# An antibody Fv against a DUF1292 protein, edit by edit

The target was a DUF1292 domain-containing protein from Bacillales. Its site combined strands and loops from the N-terminal half with a partly helical stretch rich in acidic residues.

Target sequence: MSVTYKGKEITLVQDPYIDGVSGQRPHYKATGEDVEGNEYLVTWDVKDNWEEIEDESEMCDWNQYEVQQA

Starting Fv: VH: EVQLLESGGGLVQPGGSLRLSCAASGFEVLKYKMSWVRQAPGKGLEWVSSIMPFSSKAYYADSVKGRFTISRDNSKNTLYLQMNSLRAEDTAVYYCARVLFFPMGKSHEFDVWGQGTTVTVSS VL: QAVLTQPASLSASPGASASLTCTLRSGLSVGDYSIYWYQQKPGSPPQYLLRYKSDSDKQQGSGVPSRFSGSKDASANAGILLISGLQSEDEADYYCMIRQKKAGVFGGGTKLTVL

The predicted pose of the binder on its target:
Amino acid sequence: MSVTYKGKEITLVQDPYIDGVSGQRPHYKATGEDVEGNEYLVTWDVKDNWEEIEDESEMCDWNQYEVQQA
Amino acid sequence: EVQLLESGGGLVQPGGSLRLSCAASGFEVLKYKMSWVRQAPGKGLEWVSSIMPFSSKAYYADSVKGRFTISRDNSKNTLYLQMNSLRAEDTAVYYCARVLFFPMGKSHEFDVWGQGTTVTVSS
Amino acid sequence: QAVLTQPASLSASPGASASLTCTLRSGLSVGDYSIYWYQQKPGSPPQYLLRYKSDSDKQQGSGVPSRFSGSKDASANAGILLISGLQSEDEADYYCMIRQKKAGVFGGGTKLTVL
């Protein structure tokens, strides 16, 4: 799977996984790399009703992400 | 290494209660969907309960709903199953298991299992 | 009617192949589900083997030999676990599972004997 950041294709090097802190809304995250090997952190917010969502593939809009260069 | 270790099984009379524990090492139970799966003597596997990551939201098989409660203590990195109003049909080996919660098609459902703890409900 | 049906037992010779079936009940279509497979040896917890939805959407469990593979028989509405080059250590119980909304649903298991 890949995402786009500032015109660059960033390929995920791991499956997105859930993270956060107890008692707060969690998020999904994954590390990605561009063709030059630069590392990026990609994050996805969970949907508003995330606690009631039982199909894990529906936890996020996977086309709505934030990218941060590491 | 990632490990799960169940404890708290034993012999109990019908109507009794037990609390099972599942101590985790190598990962945080808060960050994963965690499950209990049981196996009656000579029988197959039966899902019992799951708890969502970062949440107290829990799900139960119809056969245990209202009698069993799954929970976790993040400070002890431990999953629990409180079993009340026990019946003979609850006799089983109880496994705790970690669920990989990855939506992108590379996850497997129960990737780490404990060795199990035996619950016997007998008059 | 059980959601998943597996034959209770199967025997095969060392070096041969075994084909373990997992049939979905009427009203469910095998094409819609990932089929998860678990191996359980006596006295041990189950271990994840692999998942198969399609040739482009499958996963081998960590450390699981390539002689274990998944497939489907759409005409039989069944998932299939193929074990080639059977070895004595492959003697075990094998469970299939599908995910439904809240949890995994297991088949009844197949005892594979290698003799």

Every structure and binding outcome described here was computed rather than measured. Numbering is sequential along each chain and follows no antibody scheme. Binder residues are marked VH or VL, and unmarked residues belong to the target. Each step edited the baseline, meaning the best design up to that point.

## CDR-H3 and the surface around target D15 and W62

Step 1 was VH P103I, at a proline that rested against Y28, S57 and W62. Built from the starting design, the variant was predicted to be the weaker binder and was set aside. Its placement was too uncertain to assign contacts. Isoleucine branches right beside the backbone, which may have been awkward in this loop.

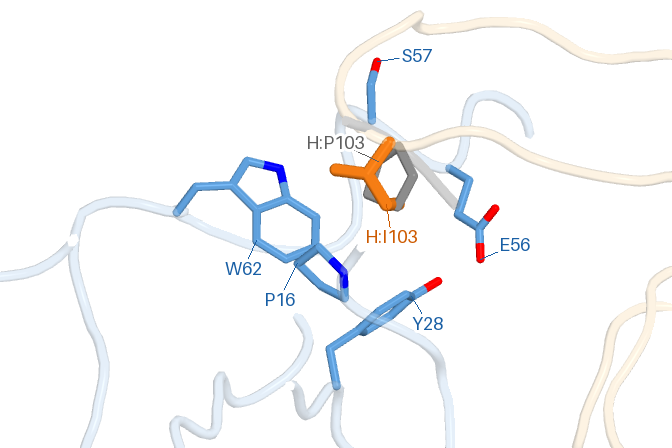
VH P103I near target P16, Y28, S57 and W62, with the old side chain gray, the new one orange and target residues blue. Only one of the repeated predictions is pictured each time, with dashes for its possible hydrogen bonds; only those that persist from model to model count as bonds in the text.

Step 2, VH K106Y, replaced a lysine that only grazed D15. With tyrosine in place, the binder appeared to match the baseline in predicted binding, so lysine stayed. The ring and VH F101 both gained contact with S57, while VH S55 lost W50 and VH P103 lost Y28. These changes may have cancelled out.

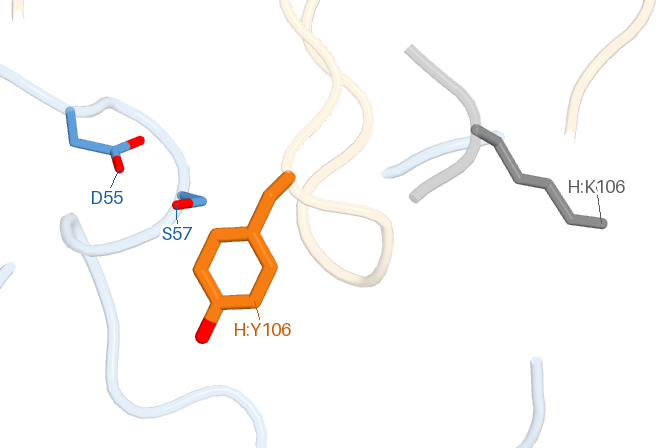
VH K106Y near target D55 and S57, with the old binder laid onto the new pose.

Step 3, VH P103L, returned to the proline lying against Y28, S57 and W62. Modelled binding moved upward, and the edit entered the baseline. Leucine packed against P16, S57 and W62, and its backbone hydrogen-bonded to D15. Elsewhere, VH M52 and VH K57 engaged E54 in place of VH Y59, and VH M104 left P16 and W62. Replacing proline frees a backbone NH, but isoleucine offered that too, so leucine's more distant branch point probably mattered as well.

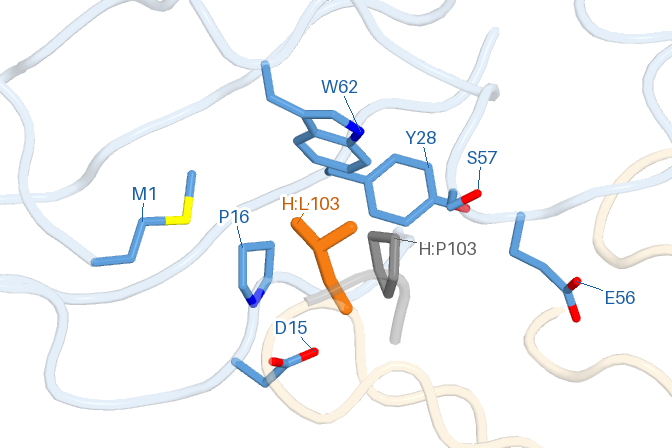
VH P103L among target M1, D15, P16, Y28, S57 and W62.

Step 4, VH F102S, changed a phenylalanine that leaned on D15. The variant was predicted to be by far the stronger binder and became the baseline. Serine hydrogen-bonded to D15, and a small hydroxyl plausibly suited that carboxylate better than a nonpolar ring. Next door, VH F101 gained Y28 and W62, while VH Y59 regained E54. The improvement came even though VH K33 and VH H108 lost polar contacts with E56.

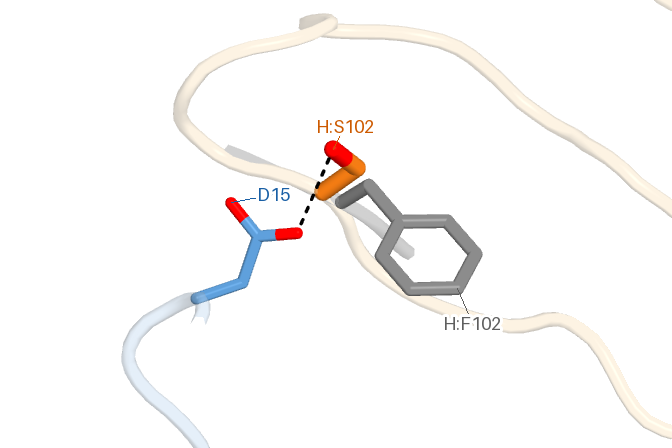
VH F102S beside target D15.

Step 5, VH F101K, replaced the ring that now touched Y28, E56, S57 and W62. With lysine there, the binder was predicted to fall far short of the baseline, and the edit was dropped. No reliable bound arrangement emerged. A flexible, charged chain was probably a poor substitute beside the target's aromatic rings.

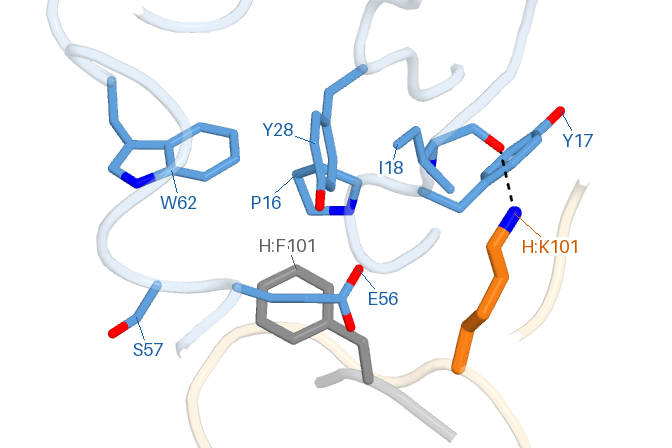
VH F101K near target P16, I18, Y28, E56, S57 and W62.

## CDR-L3 and CDR-H2 at target E54 and W50

Step 6, VL K102P, altered a CDR-L3 lysine that lay against E54 and formed a salt bridge with it. Computed binding moved sharply upward, and proline was carried forward. It hardly reached E54 itself, but VH K33 and VL R99 both gained salt bridges to that glutamate. Removing the lysine may have made room for these partners, or proline may have steadied the loop.

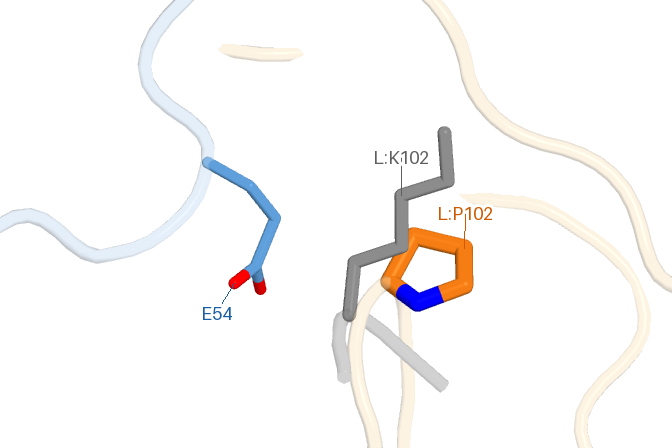
VL K102P beside target E54, with the old binder superimposed on the new pose.

Step 7, VH S55N, enlarged a CDR-H2 serine that sat against W50. The variant was predicted to be neither stronger nor weaker, leaving the baseline unchanged. Asparagine kept W50, touched E51 and hydrogen-bonded to the E51 backbone. Such a bond may do little more than replace one with water.

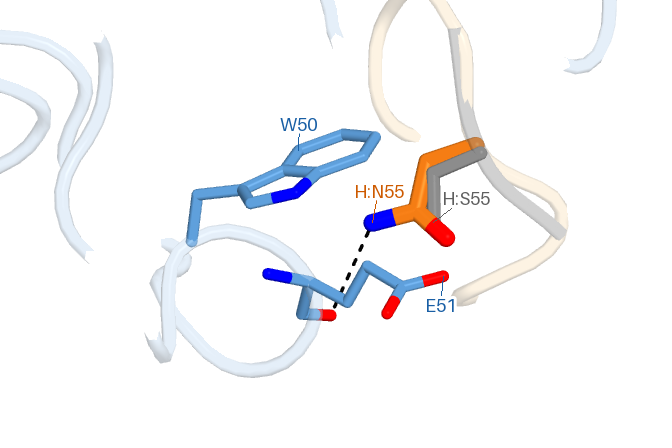
VH S55N beside target W50 and E51.

## The side chains of CDR-H3

Step 8, VH S102Y, replaced the serine hydrogen-bonded to D15. With tyrosine in place, the modelled binder underperformed the baseline, so serine remained. The ring lay on D15 without that bond, while VH F101 lost W62 and VH M104 lost L12. Taken with the earlier phenylalanine, this suggested that a bulky ring here disturbed its neighbours, even when it carried a hydroxyl.

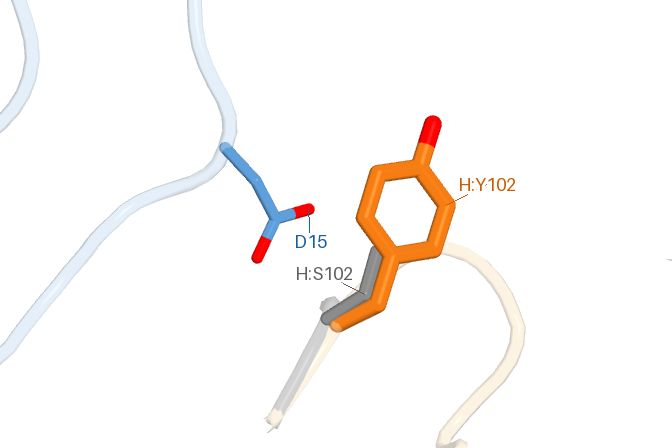
VH S102Y beside target D15.

Step 9, VH M104F, changed a methionine that touched M1, L12 and D15 and bonded to D15 through its backbone. Predicted binding moved neither up nor down, and methionine was retained. Phenylalanine preserved those contacts and added Q14 and P16. Either hydrophobic side chain seemed adequate, perhaps because both allowed the same backbone hydrogen bond.

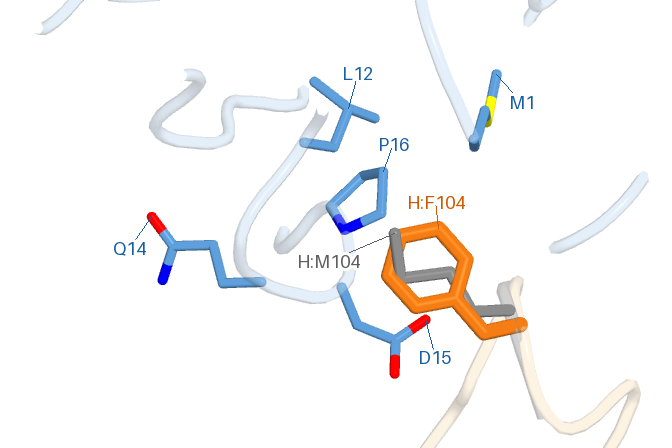
VH M104F among target M1, L12, Q14, D15 and P16.

Step 10, VH F101Y, added a hydroxyl to the ring set against Y28, E56, S57 and W62. The variant was predicted to be much the weaker binder and was not kept. Tyrosine held E56 and S57 and hydrogen-bonded to the S57 backbone, but lost Y28 and W62. At D55, VL K101 gained a salt bridge as VH H108 lost a hydrogen bond. Accommodating the hydroxyl probably drew the ring away from its aromatic partners.

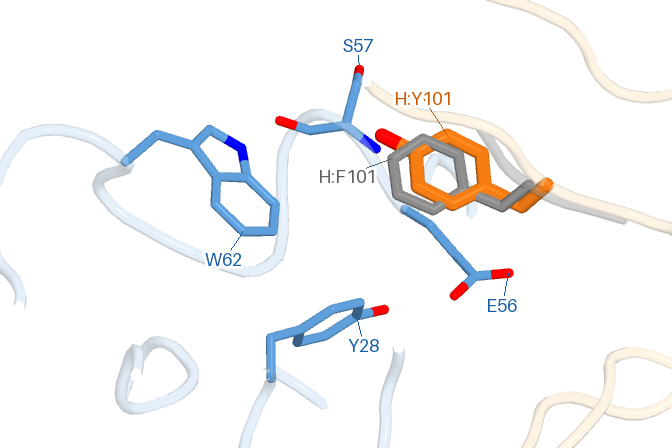
VH F101Y among target Y28, E56, S57 and W62.

## The target's acidic stretch from E51 to E56

Step 11, VH K57R, exchanged a CDR-H2 lysine that formed a salt bridge with E52. With arginine, the binder was predicted to match the baseline, which stayed as it was. The bridge gave way to a hydrogen bond with the E51 backbone, apparently an even trade that kept a positive charge near the acidic surface.

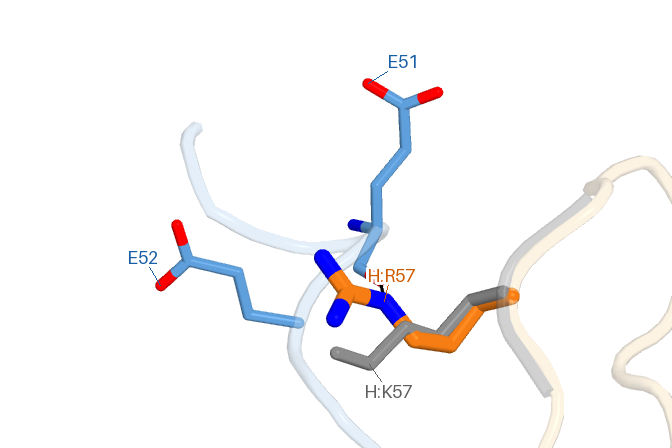
VH K57R beside target E51 and E52.

Step 12, VH K33Y, replaced the CDR-H1 lysine paired with E54. Modelled binding moved downward, and the edit was discarded. Tyrosine hydrogen-bonded to the E54 backbone and rested on E56. VH M52 shifted from E54 to W50 and E51, and VH S55 bonded to E51. These additions seemingly could not repay the lost charge pair.

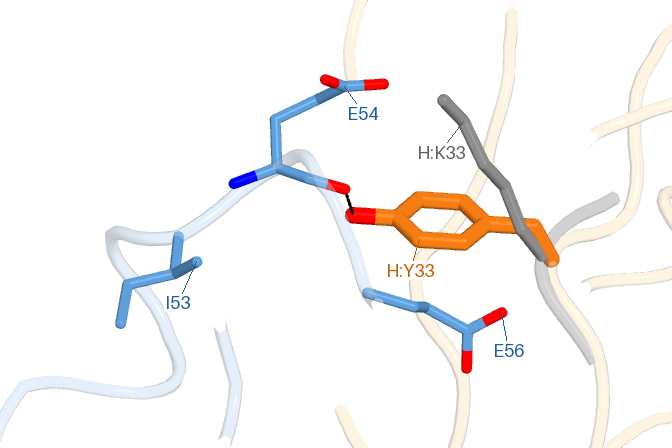
VH K33Y near target I53, E54 and E56.

Step 13 repeated VH F101K on the baseline that now included VL K102P, where the ring still touched Y28, E56, S57 and W62. The variant was again predicted to be far weaker and was rejected. This time its contacts could be read: lysine formed a salt bridge with E56 but gave up Y28, S57 and W62. As with tyrosine, a new polar bond seemed a poor exchange for aromatic packing.

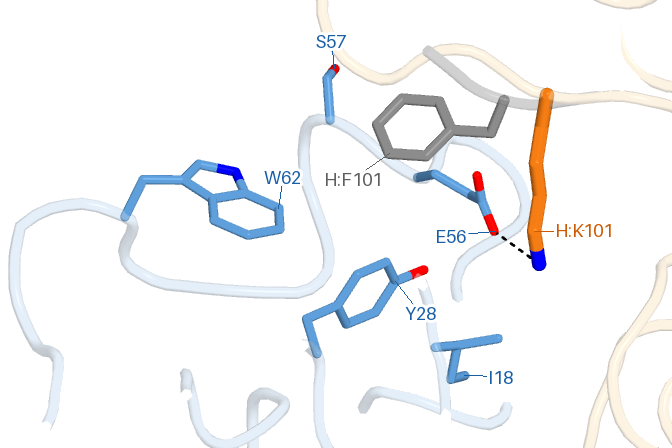
VH F101K near target I18, Y28, E56, S57 and W62.

Step 14, VH K33L, revisited the lysine that bridged to E54. With leucine in place, the binder was predicted to underperform the baseline, so lysine stayed. Leucine only brushed E54 and E56. Both uncharged replacements had now fared worse, pointing to positive charge as the useful feature here.

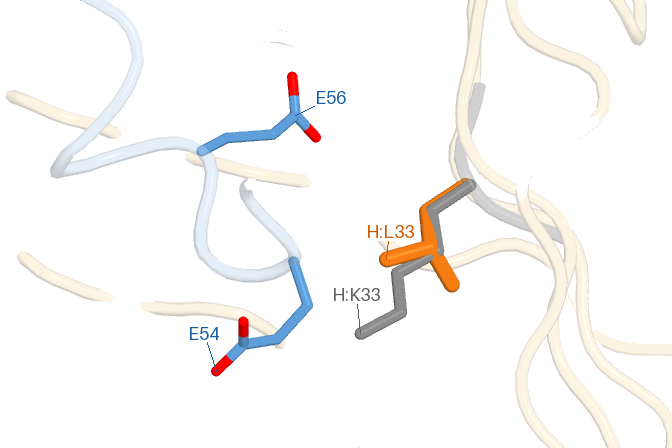
VH K33L near target E54 and E56.

## CDR-H2 between target I18 and W50

Step 15, VH F54D, changed a phenylalanine spread across I18, D19, G20, V21, P26 and W50. Computed binding moved steeply downward, and the baseline stood. The variant could not be placed on the target with confidence. Aspartate probably sacrificed broad nonpolar packing while bringing a negative charge close to D19.

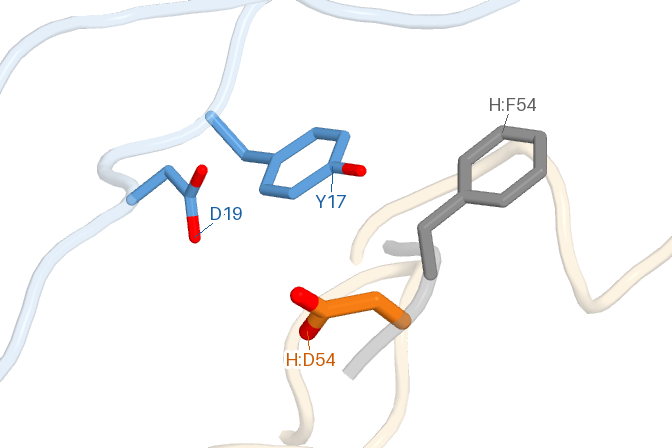
VH F54D near target Y17 and D19, with the old binder overlaid on the new pose.

Step 16, VH S55Y, replaced the serine next to W50. The variant was predicted to be the weaker binder, and serine was kept. Tyrosine touched both W50 and E51, so the contacts did not explain the decline. Since asparagine had been tolerated, the ring may simply have been too large.

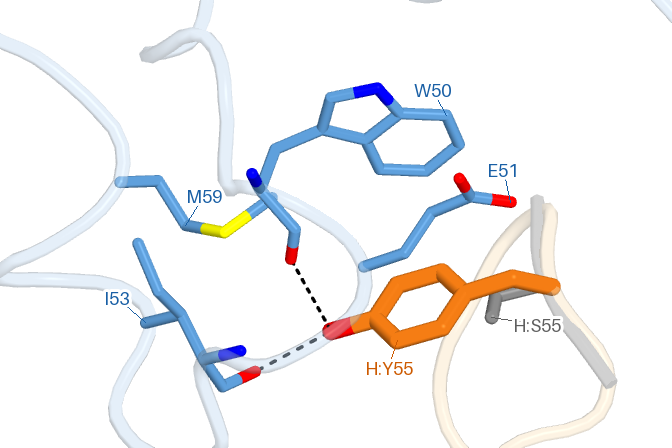
VH S55Y near target W50, E51, I53 and M59.

## The interface as a whole

The best design of the series carried VH F102S/P103L and VL K102P. It was predicted to bind far better than the start, and its interface was modelled with confidence.

Final Fv: VH: EVQLLESGGGLVQPGGSLRLSCAASGFEVLKYKMSWVRQAPGKGLEWVSSIMPFSSKAYYADSVKGRFTISRDNSKNTLYLQMNSLRAEDTAVYYCARVLFSLMGKSHEFDVWGQGTTVTVSS VL: QAVLTQPASLSASPGASASLTCTLRSGLSVGDYSIYWYQQKPGSPPQYLLRYKSDSDKQQGSGVPSRFSGSKDASANAGILLISGLQSEDEADYYCMIRQKPAGVFGGGTKLTVL

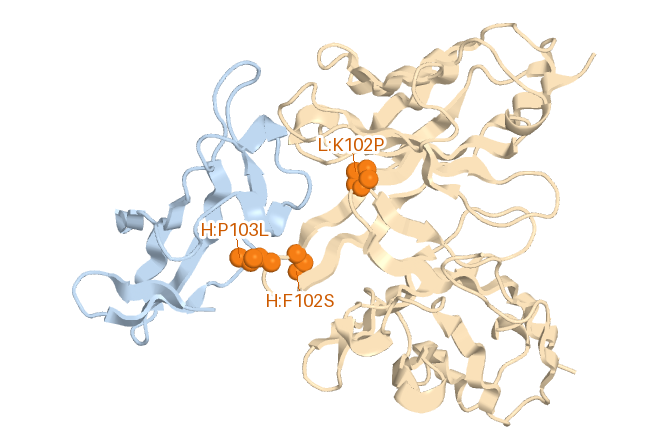
The final complex, with the target pale blue, the binder pale orange and the side chains that differ from the start as orange spheres.

For this target, the predictions favored phenylalanine at VH 54, over the patch around I18 and V21, and at VH 101, against Y28 and W62. Around D15 they favored a small hydrogen-bonding serine at VH 102, leucine at VH 103, and methionine or phenylalanine at VH 104, with the latter positions bonding through their backbones. At E54 they favored a positive lysine at VH 33, accompanied by VL R99, with proline at VL 102. Lysine and arginine served equally at VH 57, as did serine and asparagine at VH 55.

The predictions argued against aspartate at VH 54, lysine or even tyrosine at VH 101, bulky rings at VH 55 and VH 102, isoleucine at VH 103, and uncharged residues at VH 33. Acidic as the target is, they did not favor giving up aromatic packing for an extra salt bridge or hydrogen bond.